Engineer: The target is small ribosomal subunit protein bS6 from an unclassified Spirochaetota bacterium, possibly just one domain of it, and the binder is a nanobody.

Target sequence: MKKYEMMVIYNTEERPLEETKTFVKDTFSSNNIKVIDEKDMGMRELAYLINKKKRGYYYLFNFEAEPASIKEMNAAFKLYKGIFKNLVLVQE

Starting nanobody: QVQLVESGGGLVQAGGSLRLSCAASESLSSIYSMGWFRQAPGPEREFVATINLVFDLKYYRNSVKGRFTISRDNAKNTVYLQMNNMKPEDTAVYYCAATRSFRAESIEKFKYWGQGTQVTVSS

A model of the two together, with the target as the first chain:
């Protein structure tokens, strides 16, 4: 297992926040991802270069997983309309 | 090794302004957050303002909101702190800091620190 840090941006206009939270939790569970810590960062404007009119709901996770699970998690998030994007870092 | 160099500190009268700069010696490609902490006479450094460089998320200590603005140059390894309407309580050594974490408000995540620059606000 390796340690990771991830920022995820939810599209609450596409899916209700609670639905997306459930989808993310289920995705973690089905891929044996152990959440160590999470931070609800709330609604924020996306960077100006993206679109000043769009807002996203930001979550920050610290978690442990097998490296192969990251690929599966990323694939699942790409298909779910309630997620704008995510970015995963290997935690030192 | 990332090395951080602060500039712009000095003496200013209450109500005045200063602008701090922090230049990184190397590429910021693996630095995800940067900002400033300060230490007045006393034991601890306190959070002032930080920025997540990937998502452009900005964080401010409540006592500086509306007076201080953190920004960066898009093309440079440099972060700025514009300090307006300064007060004697802002007097401190200001340290630039950087981290390889998205957690821009957690001092324990910051591993790279500058030497500090003195900021003094006179009454």
């Amino acid at each position: 297992m390796k340690k990771y840090e991830m920022m995820v941006i939810y599209n609450t206009e596409e899916r209700p926040l609670e639905e997306t939270k459930t989808f993310v939790k289920d995705t973690f569970s089905s891929n044996n991802i152990k959440v160590i810590d999470e931070k609800d960062m709330g609604m924020r404007e996306l960077a100006y270069l993206i679109n000043k009119k769009k807002r996203g709901y930001y979550y920050l996770f610290n978690f442990e997983a097998e490296p192969a699970s990251i690929k599966e998690m990323n694939a699942a998030f790409k298909l779910y309309k309630g997620i704008f994007k995510n970015l995963v870092l290997v935690q030192e | 090794q990332v090395q951080l160099v602060e500039s712009g500190g000095g003496l200013v009268q209450a109500g005045g302004s200063l602008r701090l700069s922090c230049a990184a010696s190397e590429s910021l490609s693996s630095i995800y957050s940067m900002g400033w902490f300060r230490q007045a006479p006393g034991p601890e450094r306190e959070f002032v303002a930080t920025i997540n460089l990937v998502f452009d998320l900005k964080y401010y200590r409540n006592s500086v909101k509306g007076r201080f603005t953190i920004s960066r140059d898009n093309a440079k390894n440099t972060v700025y702190l514009q300090m307006n309407n300064m007060k004697p309580e802002d007097t401190a050594v200001y340290y630039c800091a950087a981290t390889r974490s998205f957690r821009a408000e957690s001092i324990e995540k910051f591993k790279y620190w500058g030497q500090g620059t003195q900021v003094t606000v006179s009454s």

Where is the site?

Analyst: It lies mostly on the target's strands, where M7, I9, M41, Y58, L60, L87 and L89 sit alongside charged residues such as E5, D37, K39 and R44. All structures and outcomes here are computational predictions, with no experimental check. Numbering runs sequentially along each chain and follows no antibody scheme.

Engineer: Take the starting nanobody as the reference. Its Y32, in CDR1, rests against target L89. What does Y32H do?

Analyst: Predicted affinity is essentially unchanged, so the reference stays. Histidine also rests against L89, which suggests that a smaller ring serves this contact equally well.

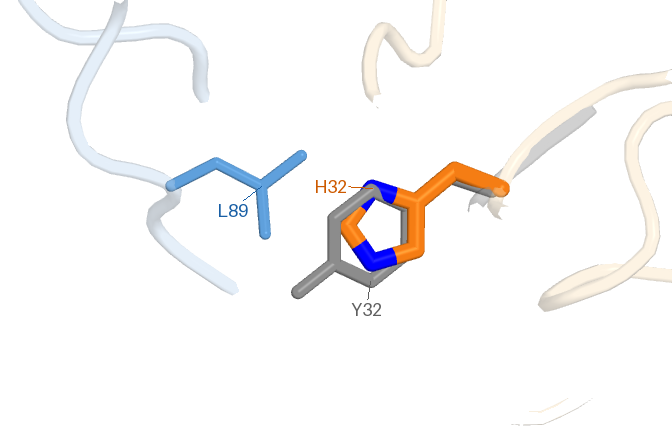
Y32H beside target L89, with the old side chain in gray, the new one in orange and target residues in blue. These views use one predicted model apiece and draw its polar contacts as dashes; the text follows the consensus of the predictions, so the two can differ.

Engineer: In CDR3, R103 forms a salt bridge with target D37, lies against L60 and hydrogen-bonds to N62. What about R103G?

Analyst: The calculation disfavors it. Glycine gives up those contacts, probably losing more than is recovered by its new backbone hydrogen bond to target E5 and a new salt bridge from binder K109 to E5.

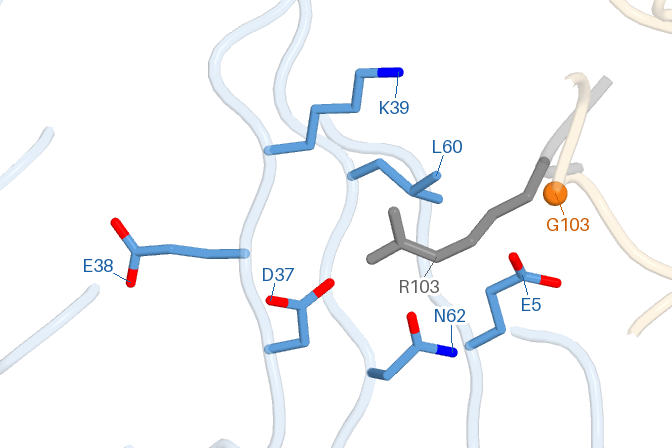
R103G with target E5, D37, E38, K39, L60 and N62.

Engineer: L57 in CDR2 leans on target R44 and Y58. How does L57G fare?

Analyst: Predicted affinity falls sharply. The variant cannot be placed on the target with confidence. Leucine presumably supplies important nonpolar contact with the tyrosine ring and the arginine's carbon chain, which glycine cannot offer.

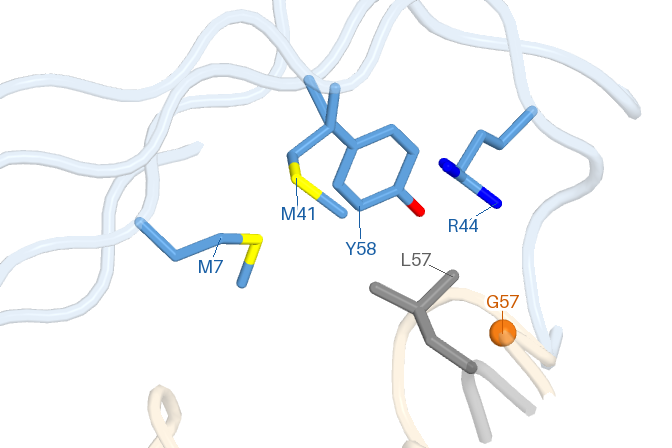
L57G with target M7, M41, R44 and Y58.

Engineer: F55, also in CDR2, nestles among target M7, I9, Y58 and L87. What happens with F55L?

Analyst: It is strongly disfavored by the calculation. Leucine keeps only Y58. Binder V54 picks up target M7 and binder R103 picks up K39, but binder L57 loses Y58 and binder Y59 loses M41. Leucine seems too small to span the patch, and the surrounding contacts shift.

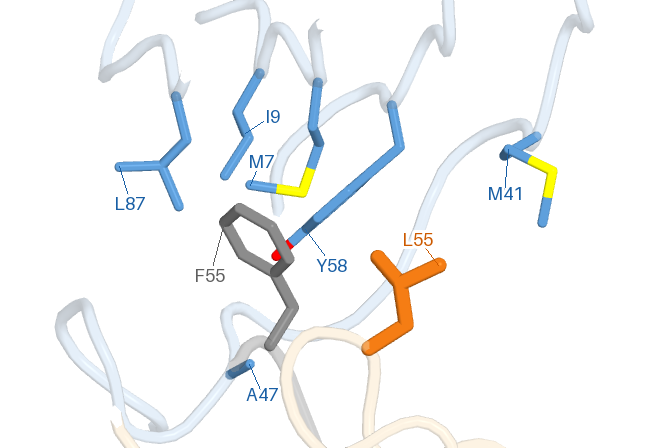
F55L with target M7, I9, M41, A47, Y58 and L87.

Engineer: The binder's K58, in CDR2, makes no lasting contact with the target. And K58R?

Analyst: The calculation has no real preference. Arginine does not engage the target either, so this exchange of positive side chains likely leaves the interface undisturbed.

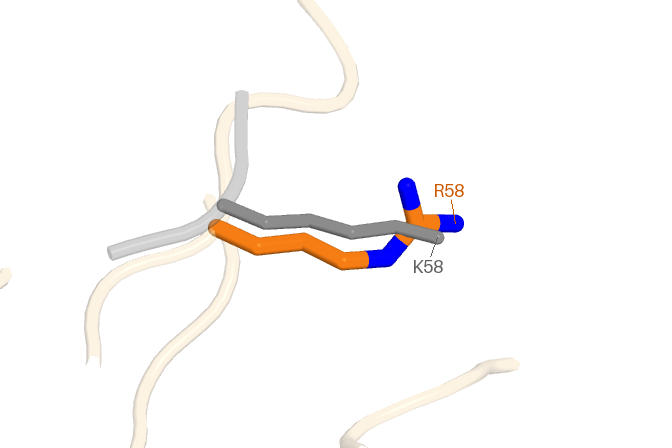
K58R, with no target residue near enough to be drawn.

Engineer: F55Y adds a hydroxyl to the ring that meets target M7, I9, Y58 and L87. What follows?

Analyst: Predicted affinity falls, though less than with leucine. Tyrosine retains M7, I9 and Y58 but loses L87. The ring probably preserves much of the fit, while the polar hydroxyl suits these largely nonpolar surroundings poorly.

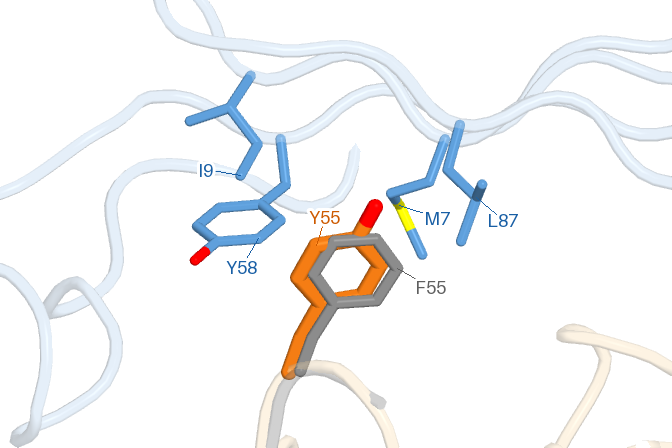
F55Y with target M7, I9, Y58 and L87.

Engineer: F102 in CDR3 contacts target M6, M7, L60, L87 and L89, and its backbone hydrogen-bonds to E5. What does F102E give?

Analyst: A large drop in predicted affinity. No reliable binding arrangement emerges. Glutamate would remove a broad hydrophobic contact and put a negative charge among methionines and leucines, near the acidic E5, which plausibly explains the loss.

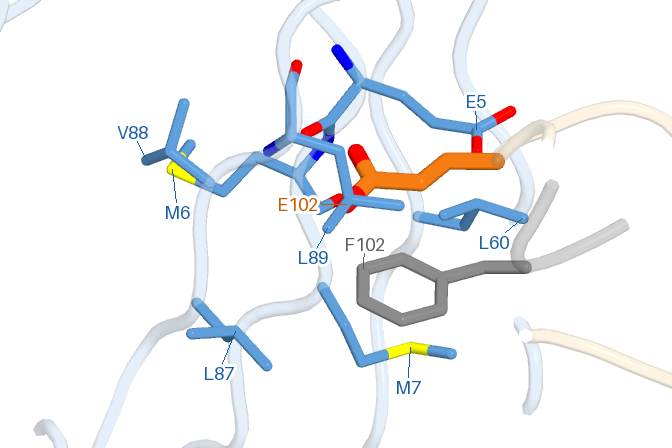
F102E laid onto the reference pose, with target E5, M6, M7, L60, L87, V88 and L89.

Engineer: Next door in CDR3, S101 hydrogen-bonds to target E5. How does S101K compare?

Analyst: The calculation disfavors it heavily, and the variant's position on the target becomes uncertain. Although lysine could in principle pair with glutamate, the spot may only have room for a short side chain.

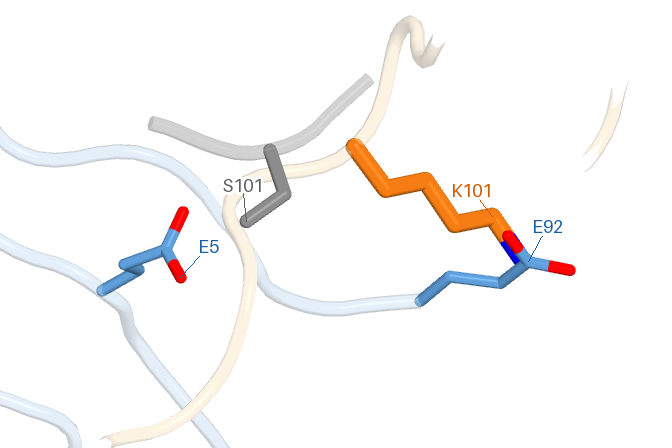
S101K laid onto the reference pose, with target E5 and E92.

Engineer: V54 in CDR2 just grazes target L87. What is the result of V54F?

Analyst: Predicted affinity goes down. Phenylalanine makes fuller contact with target L87 and reaches K85, so the contacts do not explain the decline. The bulky ring may strain the loop beside binder F55.

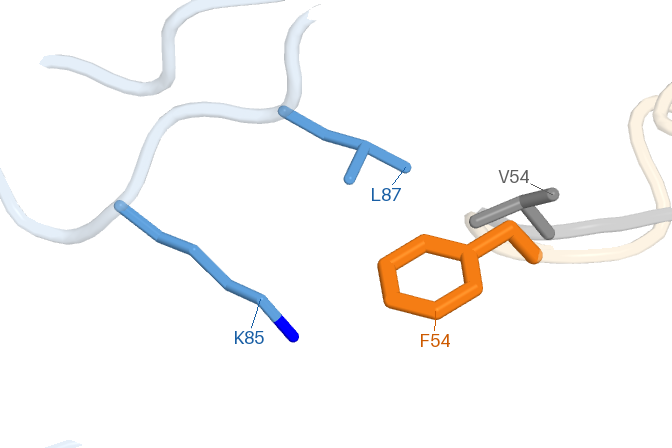
V54F with target K85 and L87.

Engineer: N52, in the same loop, has only marginal contact with target M7. What about N52L?

Analyst: Predicted affinity rises, and this variant becomes the reference. Leucine itself still only brushes M7, but binder V54 now settles against target L87. The benefit may be indirect, with a nonpolar residue helping to seat CDR2 on the hydrophobic surface.

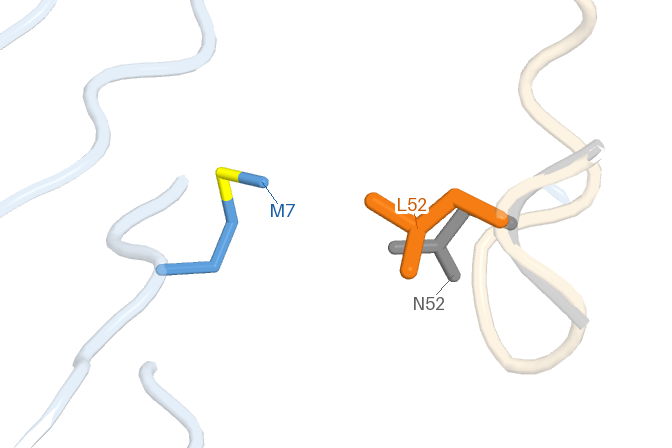
N52L beside target M7.

Engineer: With N52L in place, binder F55 still sits among target M7, I9, Y58 and L87. How does F55G do?

Analyst: It is disfavored by a wide margin in the calculation. Glycine only skims target R44, E45 and Y58, while binder L57 trades Y58 for M41. Without the ring, the loop apparently loses its anchor and shifts.

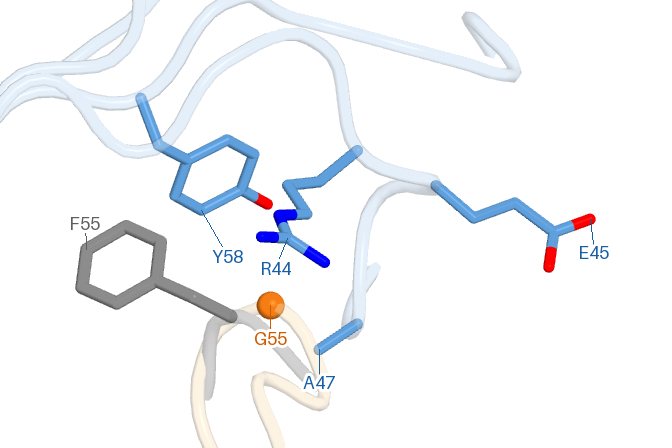
F55G with the reference binder laid onto the new pose, showing target R44, E45, A47 and Y58.

Engineer: And F55R, in place of that same ring against target M7, I9, Y58 and L87?

Analyst: Predicted affinity drops steeply, and no trustworthy pose is found. Arginine is large, but its charge is likely costly to bury here. Together, the replacements at this position point to a need for both aromatic shape and nonpolar character.

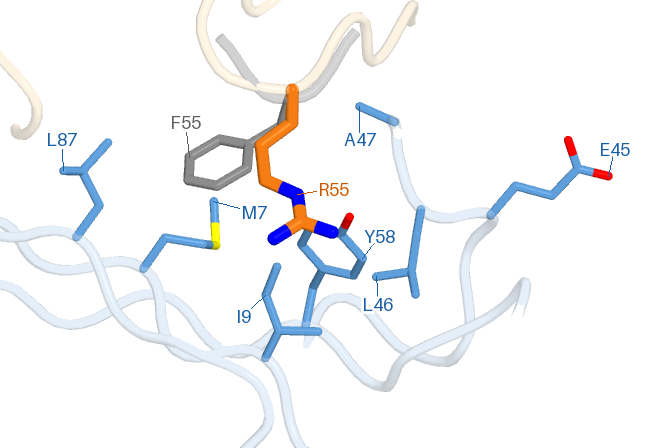
F55R laid onto the reference pose, with target M7, I9, E45, L46, A47, Y58 and L87.

Engineer: R100 in CDR3 lightly touches target L89 and E92. What does R100E do?

Analyst: The calculation disfavors the charge reversal. Glutamate keeps only the faint L89 contact. Repulsion from target E92 is a reasonable explanation, since charges act even without close contact.

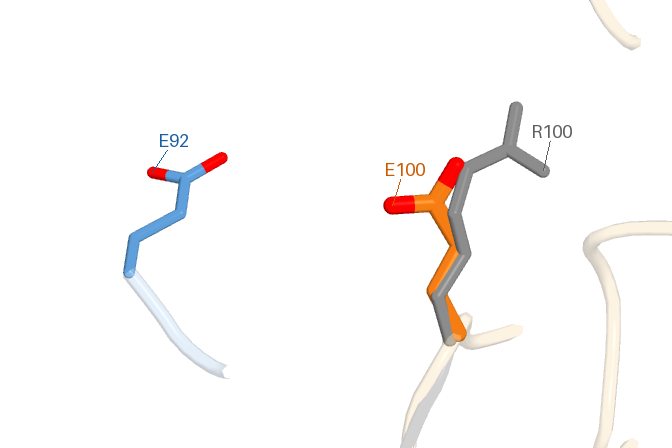
R100E near target E92.

Engineer: What if that arginine, at the fringe of target L89 and E92, gets the replacement R100K?

Analyst: Predicted affinity holds about level, and arginine stays. Lysine, like glutamate, only grazes L89, so the difference between them probably comes from charge.

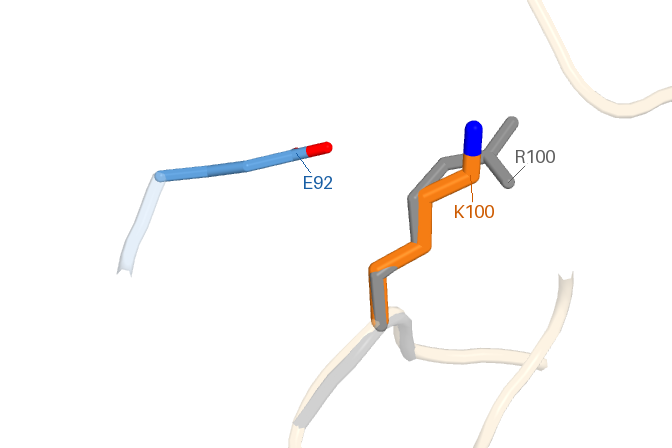
R100K near target E92.

Engineer: Back in CDR2, L57 lies against target R44 and Y58. How does L57I turn out?

Analyst: It is favored by the calculation and joins N52L in the reference. Isoleucine keeps R44 and Y58 and adds target M41. Branching closer to the backbone seems to fit this surface better while supplying the nonpolar bulk that glycine lacks.

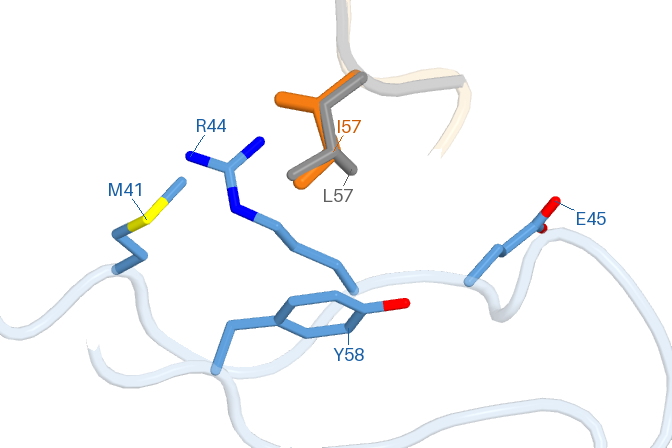
L57I with target M41, R44, E45 and Y58.

Engineer: In this reference, binder R103 pairs with target D37, touches L60 and hydrogen-bonds to N62. What about R103Q?

Analyst: There is little change in predicted affinity, so it is not carried forward. Glutamine loses D37 and L60 but keeps the N62 hydrogen bond, and it both lies against and hydrogen-bonds to target E5. Set beside glycine, this suggests that the salt bridge is dispensable if a polar side chain makes other contacts.

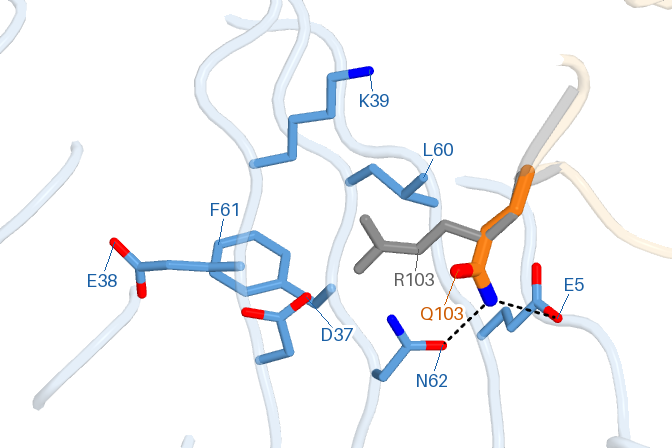
R103Q with target E5, D37, E38, K39, L60, F61 and N62.

Engineer: Y112 in CDR3 makes glancing contact with target E92. What comes of Y112S?

Analyst: The calculation treats the two about equally, and tyrosine stays. Serine has no persistent contact with the target, so the ring's light touch probably contributes little.

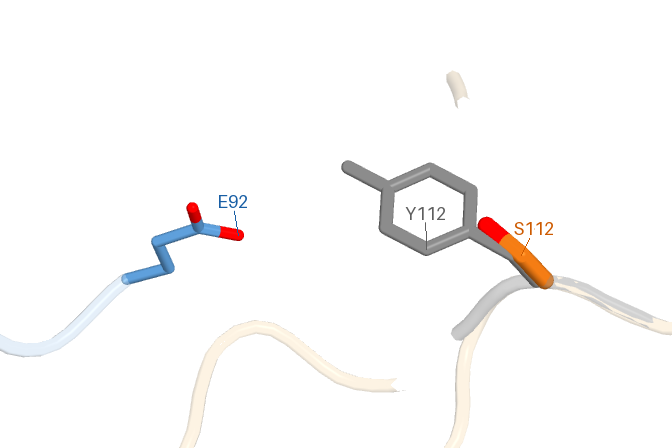
Y112S near target E92.

Engineer: With L57I present, binder R100 lies against target E92 and forms a salt bridge with it. How does R100K fare in this setting?

Analyst: Predicted affinity again stays about where it is, and the reference keeps arginine. Lysine loses the bridge and merely brushes target L89. A positive charge nearby appears sufficient, even without direct pairing.

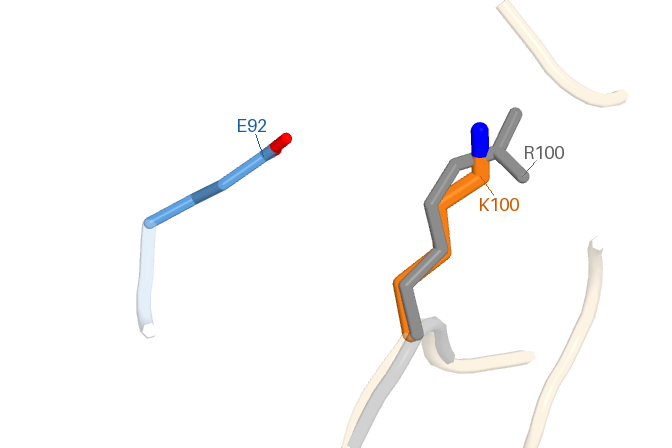
R100K in the reference carrying L57I, near target E92.

Engineer: K109 in CDR3 comes just within reach of target E5 and Q91. What does K109N do?

Analyst: It is neither favored nor disfavored by the calculation, so lysine remains. Asparagine makes no consistent target contact, suggesting that this position is peripheral.

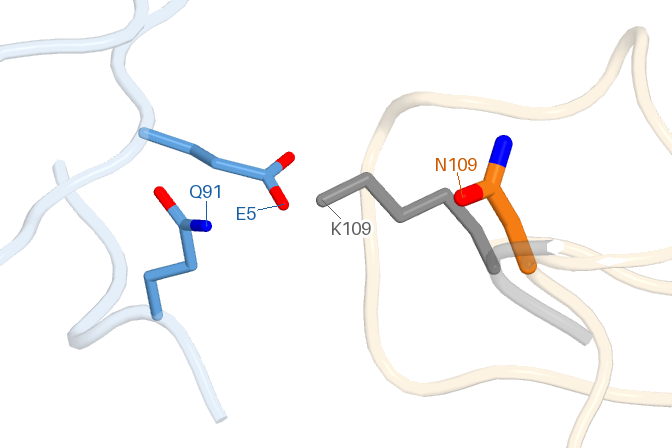
K109N with target E5 and Q91.

Engineer: Which design comes out best overall?

Analyst: The one carrying N52L+L57I. Its predicted affinity is far above that of the starting nanobody, although confidence in the modelled interface is only moderate.

Final nanobody: QVQLVESGGGLVQAGGSLRLSCAASESLSSIYSMGWFRQAPGPEREFVATILLVFDIKYYRNSVKGRFTISRDNAKNTVYLQMNNMKPEDTAVYYCAATRSFRAESIEKFKYWGQGTQVTVSS

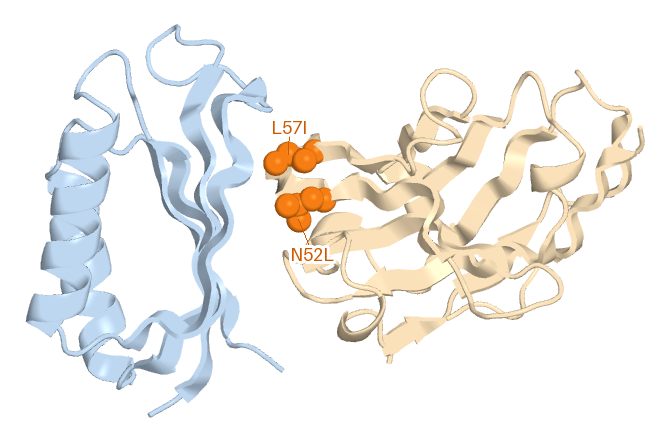
The whole final complex, with the target in pale blue, the binder in pale orange and the side chains changed by N52L+L57I as orange spheres.

Engineer: So what does this target want from a binder?

Analyst: The predictions favor hydrophobic cover for its strands. Binder F55 spans target M7, I9, Y58 and L87, and beats every alternative tried. Binder F102 covers target M6, M7, L60, L87 and L89, though it is compared only with glutamate. Around these rings, the binder does best with isoleucine at 57 against target M41, R44 and Y58, leucine at 52, and a modest valine at 54.

Among the binder's polar positions, the predictions favor the small S101 hydrogen-bonding to target E5, arginine or lysine at 100 near target E92, and arginine or glutamine at 103 reaching target N62. Binder E105 pairs with target K39, but its importance is untested. Binder positions 32, 58, 109 and 112 tolerate the replacements tried.

What the predictions advise against in the binder is charge at 55 or 102, a smaller or more polar residue at 55, glycine at 57 or 103, phenylalanine at 54, lysine at 101 and a negative charge at 100.